The starting design was a 121-residue nanobody (VHH) set against a surface of loops and short stretches of strand on a PilZ domain-containing protein from Clostridiaceae. All structures and binding outcomes described here came from computational prediction, and none was measured.

Target sequence: MVVEKRRYKRVKFDCEILYPTVIYNNEKRLFSDNCKLYTVDISEAGIALKSNFFIPKDAFITFFLRIEDHLPFRALVKVRWNKSSNGFFFCGGEFIALNLEDIHKIRTYITKHTNNMEV

Starting nanobody: QVQLVESGGGLVQAGGSLRLSCAASGFTVSNNAMHWYRQAPGKEREWVAAIDWFFPGTHYADSVKGRFTISRDNAKNTVYLQMNSLKPEDTAVYYCNVAVGTRSGGFRSYWGQGTQVTVSS

Predicted complex (target, then binder):
């Protein structure tokens, strides 16, 4: 995995993304039963994902994101990089147009998990 | 049950060609991204190529672009790796690989046993 230059703290965040929409070159792709997409880590600015299908650079992914017991919010991510590892595809992207309330949910999660992830 | 069986490896002189096959069972290759990896002695396993179904297309490591071609035959449930202009550094065990969704909502990665490719100088 390519290590990104850090502007924001990143923490492990592992949850399944249900019913995403992927948009690339004005083509909308709907999830099928065989598509699986999971988060890997998260920051205020972006998210890394793991999938069993390829997601092109510059694609947009929209999905509902739930952090702990907060209400889910709609996320929009522009894909900035991708790679393959061990039969999986990974990609990373930046959040587009998060509102302040949703940023606060992410910030709170990061603060809670930054210094005590594991000894 | 998922199985992947590679074949077509062998000994070839530099500049030569080989075609590897990966016969798949327990899932359909048309509905899954299929990968080739290779592992040279004393080195970590490295990704070589993939063929995807969701955004149909082929993808290659820089070291093999222009020389290797991944393809599939959906009727035979088989994936191929055509390797041309082979070099000694292509010497490795080649593995076919897939990540398949499980009932529990995760992925499970499956590997074949590998097929040896040896390129003599």
């Amino acid at each position: 995995m390519v290590v990104e230059k850090r502007r924001y703290k990143r923490v492990k965040f592992d949850c399944e993304i249900l019913y995403p929409t992927v948009i690339y070159n004005n083509e909308k792709r709907l999830f099928s039963d065989n598509c699986k997409l999971y988060t890997v880590d998260i920051s205020e600015a972006g998210i890394a994902l793991k999938s069993n299908f390829f997601i092109p650079k510059d694609a947009f992914i929209t999905f509902f994101l739930r952090i702990e017991d907060h209400l889910p919010f709609r996320a929009l991510v522009k894909v900035r990089w991708n790679k393959s590892s061990n039969g999986f595809f990974f990609c990373g992207g930046e959040f587009i147009a998060l509102n302040l309330e949703d940023i606060h949910k992410i910030r709170t999660y990061i603060t809670k998990h930054t210094n005590n992830m594991e000894v | 049950q998922v199985q992947l069986v590679e074949s077509g490896g062998g000994l070839v002189q530099a500049g030569g060609s080989l075609r590897l096959s990966c016969a798949a069972s327990g899932f359909t290759v048309s509905n899954n991204a299929m990968h080739w990896y290779r592992q040279a002695p004393g080195k970590e396993r490295e990704w070589v190529a993939a063929i995807d179904w969701f955004f149909p297309g082929t993808h290659y490591a820089d070291s093999v672009k222009g020389r290797f071609t991944i393809s599939r035959d959906n009727a035979k449930n088989t994936v191929y790796l055509q390797m041309n202009s082979l070099k000694p550094e292509d010497t490795a065990v080649y593995y076919c690989n897939v990540a398949v969704g499980t009932r529990s909502g995760g992925f499970r990665s499956y590997w074949g046993q590998g097929t040896q490719v040896t390129v003599s100088s």

Numbering is sequential along each chain, with no antibody scheme applied. In CDR1, N31 and N32 hydrogen-bonded to target N34, while A33 and H35 lay against target F89. CDR2 spread W53, F54 and F55 over a patch including target V22, R29, C35 and F53, and its D52 bonded to the backbone of the target's own F54. In CDR3, F107 settled among target K36, Y38, N52 and F88. Binder Y37, N97 and S109 held the backbone of the target's N86–G87 turn.

## Variant 1

D52->Y + W53->A + F54->L was predicted to diminish binding sharply. The combination replaced the acid bonded to the target F54 backbone and removed the aromatic rings covering target C35. Either loss could have mattered, but the variant could not be placed reliably, so its new contacts were unknown.

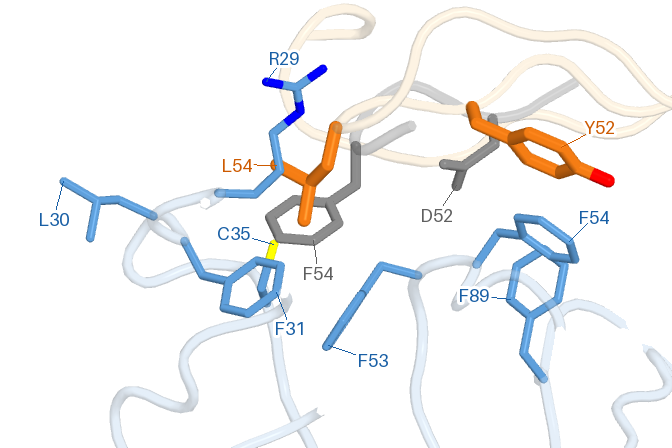
Binder F54->L and D52->Y near target R29, C35, F53 and F54, with old side chains gray, new ones orange and target residues blue. In every panel, a dashed line is a polar contact in that particular model; the text follows the consensus of the predictions, so the two can differ.

## Variant 2

With H35->Y + H59->V, predicted binding was greatly reduced. Binder H35 had rested against target G87 and F89, and H59 against target F54. No dependable pose emerged, though tyrosine may have crowded the first site and valine may have fallen short of the second.

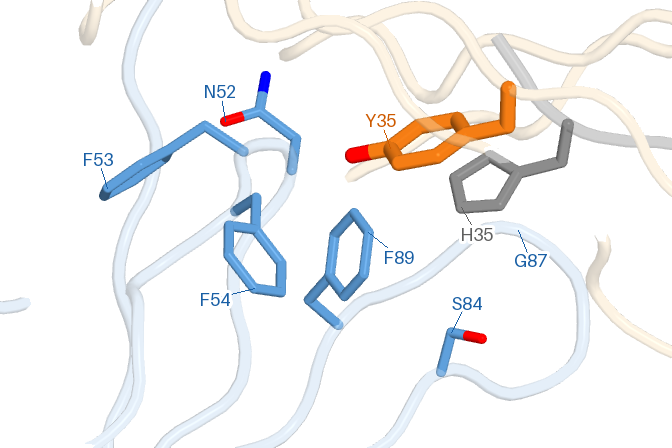
Binder H35->Y beside target S84, G87 and F89.

## Variant 3

N32->S + N97->H underperformed the starting design in silico. Both asparagines had made hydrogen bonds, N32 to target N34 and N97 to the target G87 backbone. Serine and histidine offer such bonds with a different reach, but the complex was too uncertain to show whether they formed.

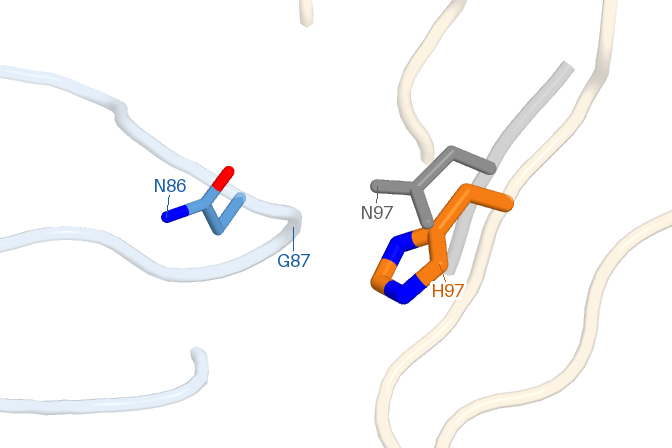
Binder N97->H at target N86 and G87.

## Variant 4

Predicted binding was reduced by A33->V + H59->W. Both substitutions added bulk where the binder already met an aromatic ring, target F89 for A33 and target F54 for H59. Crowding was a plausible cause, with no trustworthy structure to confirm it.

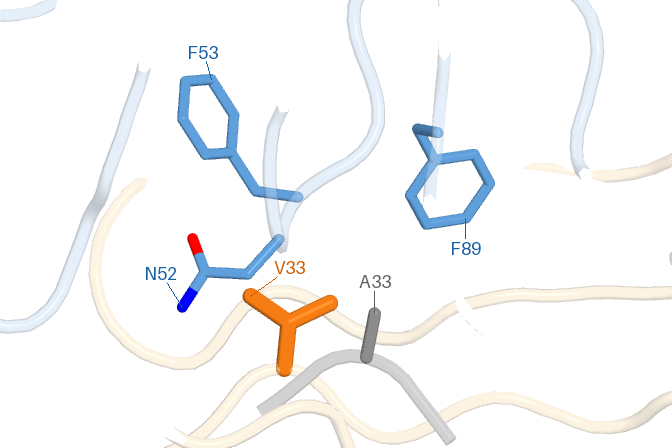
Binder A33->V near target N52, F53 and F89.

## Variant 5

H35->I + P56->T underperformed by a wide margin in silico. Binder P56 had only grazed target R29, whereas H35 lay against target G87 and F89. The new arrangement was unresolved. Together with variant 2, this suggested that a compact polar ring suited position 35, although H35 was never changed alone.

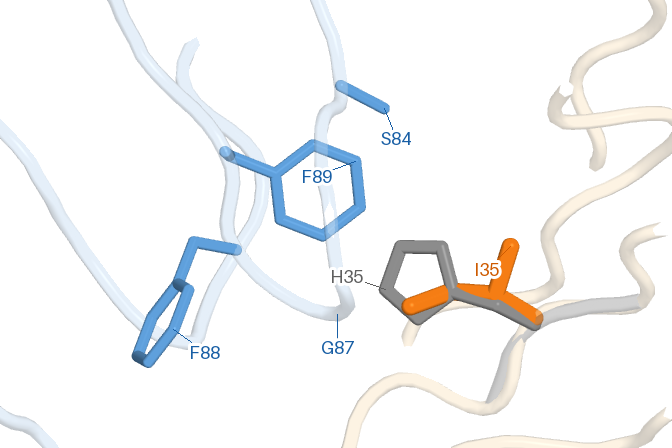
Binder H35->I, overlaid on the earlier design's pose, near target G87, F88 and F89.

## Variant 6

A33->K + D52->T + G101->P brought a large reduction in predicted binding. Lysine introduced a long, charged chain where alanine had met target F89, and threonine replaced the acid at the target F54 backbone. Proline would also stiffen CDR3 where glycine had brushed target K36 and N52. Without a credible pose, these possible causes could not be separated.

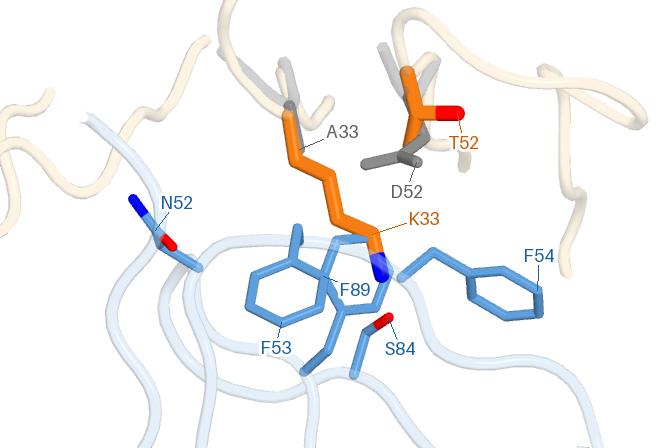
Binder D52->T and A33->K, overlaid on the earlier design's pose, near target F53, F54 and F89.

## Variant 7

N32->Q + D52->E + T102->S was predicted to diminish binding. These conservative substitutions lengthened the side chains bonded to target N34 and F54 and trimmed one that had skimmed target K36. An extra methylene can misalign a hydrogen bond, but the binder's placement was too doubtful to tell.

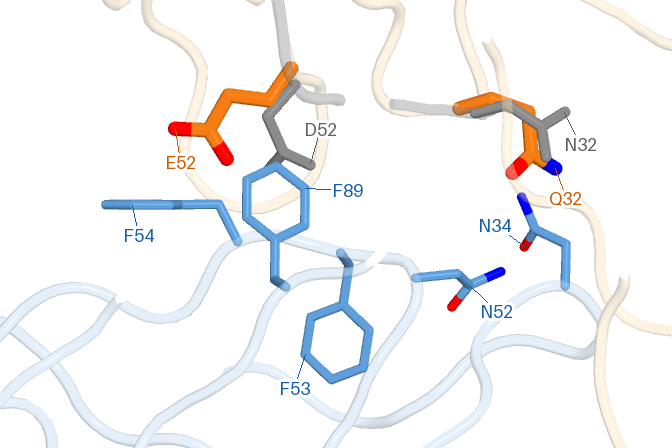
Binder D52->E and N32->Q with target N34, F53 and F54.

## Variant 8

N97->H + G105->R + S109->V left predicted binding essentially unchanged. H97 kept the bond to the target G87 backbone, so histidine could be accommodated there. R105 gave up a backbone bond to target Y38, leaned on that residue instead and formed a salt bridge with target D14. V109 exchanged a bond to target N86 for contact with target F88.

Elsewhere, CDR3 gained backbone bonds to target N52 and K36, while binder W111 lost contact with target N86. Gains and losses apparently cancelled, and the starting design was retained.

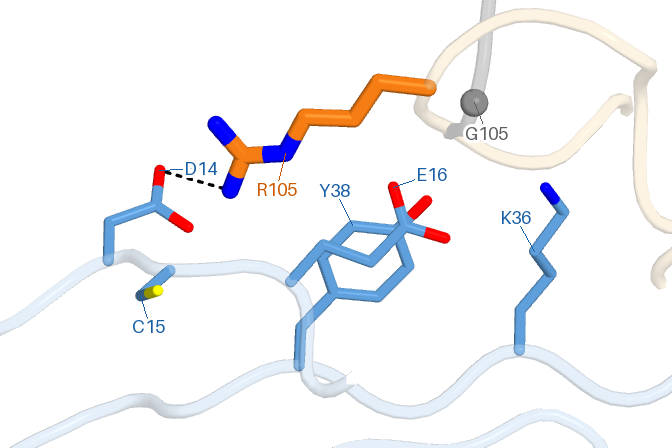
Binder G105->R near target D14, E16 and Y38.

## Variant 9

N32->Q + F54->L + F107->Y performed about as well as the starting design in silico and was not carried forward. Q32 lost the hydrogen bond to target N34. L54 met target F31 and F53, leaving V22, R29 and C35, while Y107 stayed among target K36, Y38, N52 and F88. Neither the bond from binder N32 nor the ring of binder F54 seemed indispensable.

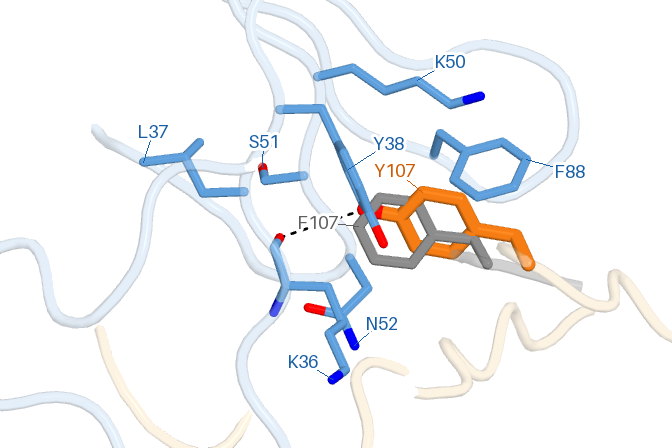
Binder F107->Y among target K36, Y38, N52 and F88.

## Variant 10

W53->Q + G106->A was predicted to boost binding, and this became the best design so far. Glutamine kept the tryptophan's contact with target C35 and added hydrogen bonds to the backbone of target N34 and N52, a natural use of an amide beside an exposed loop. Meanwhile, binder positions 105 and 106 lost their backbone bonds to target Y38. The new bonds may have outweighed that loss, but neither substitution was tested alone.

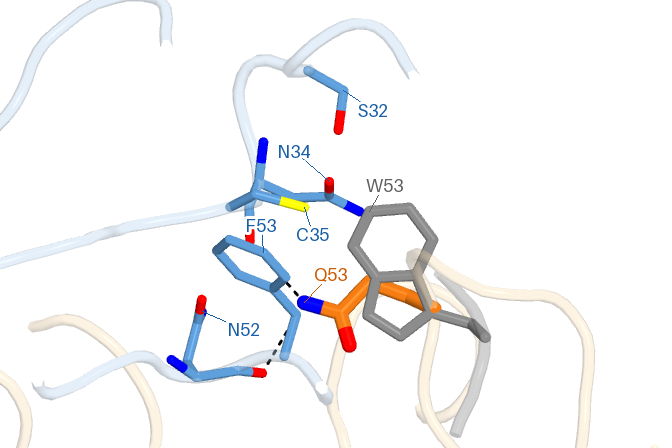
Binder W53->Q beside target N34, C35 and N52.

## Variant 11

D52->E + Q53->W + G101->L underperformed variant 10 in silico. E52 still touched target F54 but lacked the bond to its backbone. The restored tryptophan lay against target N34 without glutamine's backbone bonds, and L101 reached target K36, where glycine had made no lasting contact. The added packing perhaps failed to repay the lost polar contacts.

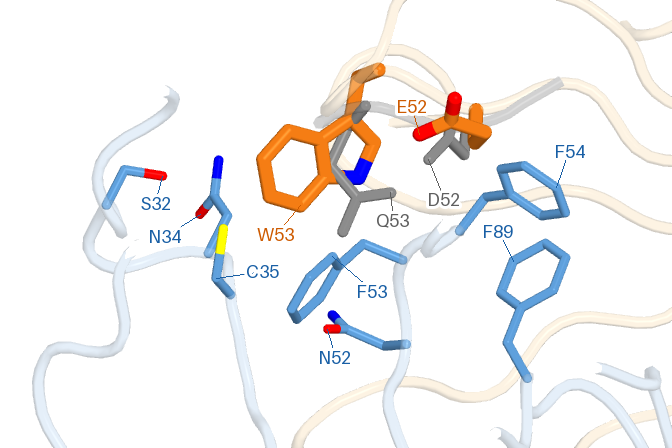
Binder Q53->W and D52->E with target N34, N52 and F54.

## Variant 12

Predicted binding fell steeply with F55->Y + N97->H + S109->N. Binder F55 had occupied a largely nonpolar patch formed by target V22, Y24, R29 and P56, while N97 and S109 bonded to the target's N86–G87 backbone. A poorly accommodated hydroxyl or a disturbed grip on the turn might have been responsible, but no reliable complex was obtained.

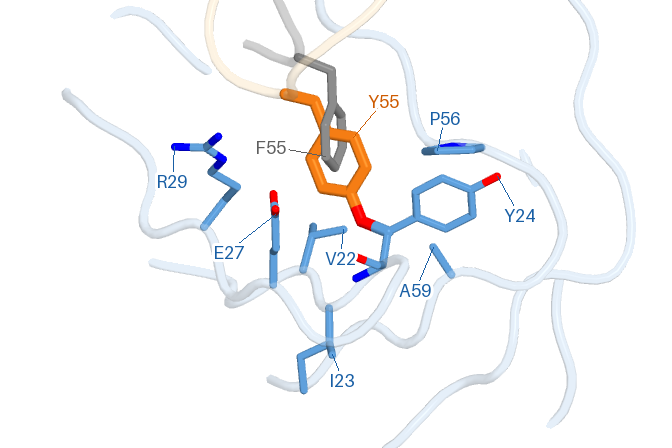
Binder F55->Y near target V22, Y24, R29 and P56.

## Variant 13

D52->E + G101->L + S109->V outperformed variant 10 in silico, and all three substitutions were carried forward. This time E52 preserved the bond to the target F54 backbone. L101 added contact with target N34 and K36, whose aliphatic stem suits a leucine, and V109 stayed against target N86 without serine's hydrogen bond. Binder F54 traded target V22 and R29 for N34, and Q53 lost contact with target C35.

Variant 11 had also contained E52 and L101, so the difference lay in keeping Q53, adding V109, or both.

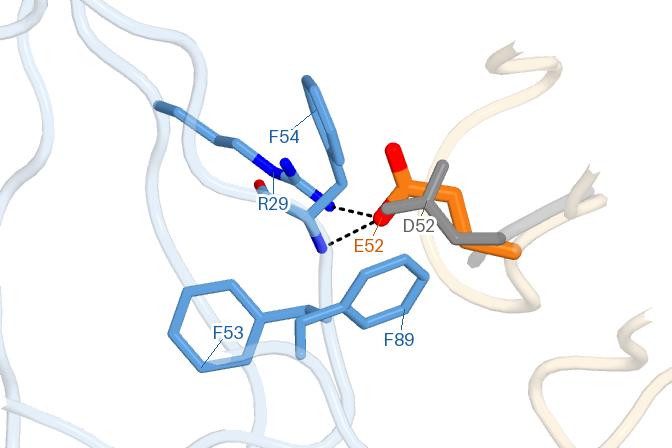
Binder D52->E near target R29, F53, F54 and F89.

## Variant 14

After Q53->W + P56->R, predicted binding was about the same, leaving variant 13 as the best design so far. Q53 had by then only brushed target N52, whereas tryptophan covered target N34, C35 and F53. R56, like the proline, found no stable partner. Binder F54 returned from target N34 to V22 and R29, but E52 lost its bond to the target backbone, possibly offsetting the extra packing.

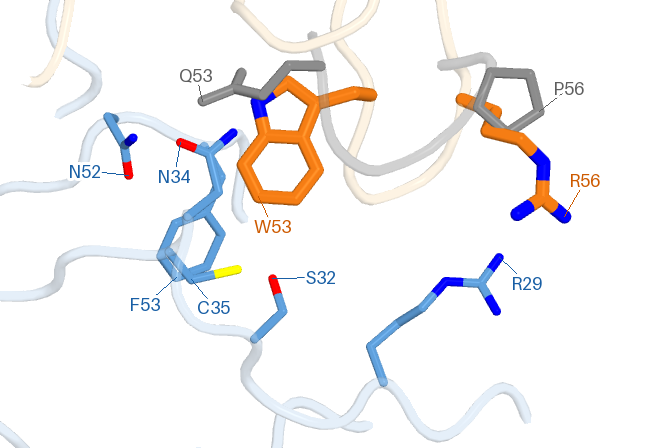
Binder Q53->W and P56->R with target R29, N34, C35 and F53.

## Variant 15

Q53->W + F54->S + P56->R improved predicted binding over variant 13 and became the best design so far. S54 surrendered the phenylalanine's contacts with target N34, C35 and F53, but W53 covered those residues along with target N52. R56 now bonded to the target L30 backbone, E52 kept its bond to target F54, and V109 gained contact with target F88.

Only F54->S separated this from variant 14, so the serine made the difference in this background. It probably gave its neighbours room to settle, since it made no persistent target contact itself.

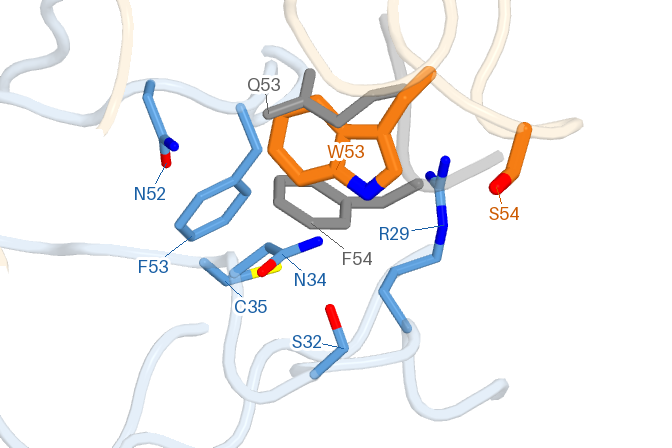
Binder Q53->W and F54->S beside target N34, C35, N52 and F53.

## Variant 16

E52->W + V109->H was predicted to diminish binding severely relative to variant 15. Glutamate had fitted against target F53 and F54 while bonding to the backbone, and valine had sat against target N86 and F88. Both replacements were bulkier, and tryptophan cannot accept hydrogen bonds as a carboxylate does. A poor fit seemed likely, although the pose remained undetermined.

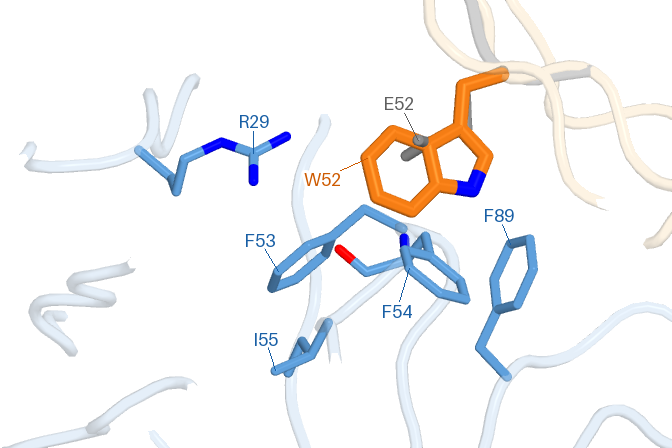
Binder E52->W, overlaid on the earlier design's pose, near target F53, F54 and F89.

## Variant 17

N97->D + L101->Y + F107->M greatly underperformed variant 15 in silico. Aspartate lacks the amide donor that N97 may have used at the target G87 backbone. Tyrosine enlarged the residue at target K36, and methionine removed the ring seated among target K36, Y38, N52 and F88. The binder had no convincing placement, and no single substitution could be blamed.

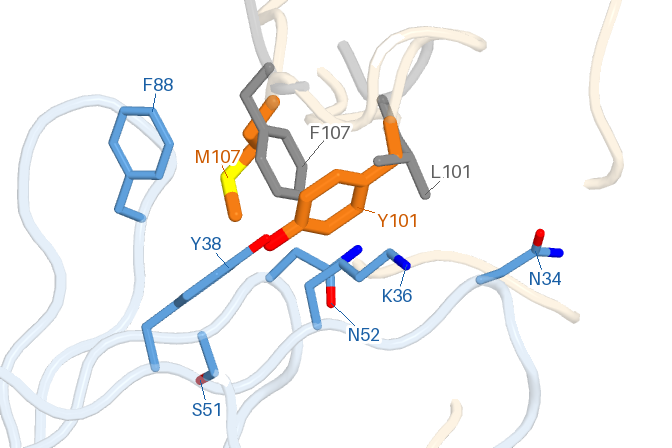
Binder F107->M and L101->Y with target K36, Y38, N52 and F88.

## The final design and what the target favored

Variant 15 was the best design overall, with predicted binding greatly improved over the start and a confidently modelled interface. It carried D52->E + F54->S + P56->R + G101->L + G106->A + V at position 109 in place of serine, while position 53 had returned to tryptophan.

Final nanobody: QVQLVESGGGLVQAGGSLRLSCAASGFTVSNNAMHWYRQAPGKEREWVAAIEWSFRGTHYADSVKGRFTISRDNAKNTVYLQMNSLKPEDTAVYYCNVAVLTRSGAFRVYWGQGTQVTVSS

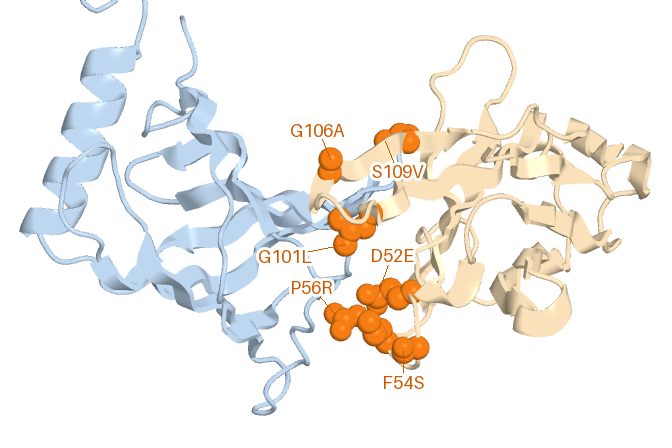
The whole final complex, with the target pale blue, the binder pale orange and side chains that differ from the start as orange spheres.

The predictions favored a binder that met the target's exposed backbone with polar side chains. Binder H35, Y37 and N97 bonded to the target's S85–G87 turn, E52 to target F54, and R56 to target L30. Around these bonds, the favored designs placed an aromatic ring at binder position 107 against target Y38 and F88, leucine at 101 against target K36, and valine at 109 against target N86 and F88. Binder A50 and A99 and the framework residues W47 and W111 completed the surface, though like Y37 they were never varied.

In CDR2, the preference depended on the neighbours. Glutamine at binder position 53 served alongside phenylalanine at 54, but in the final background tryptophan at 53 did better beside a small serine. An added contact, even a salt bridge, did not guarantee better predicted binding.

The predictions disfavored combinations that replaced binder H35 or H59, enlarged A33, removed the acid at 52 or took the ring from 107. Those substitutions always came with others, so each is a reason for caution rather than an isolated cause.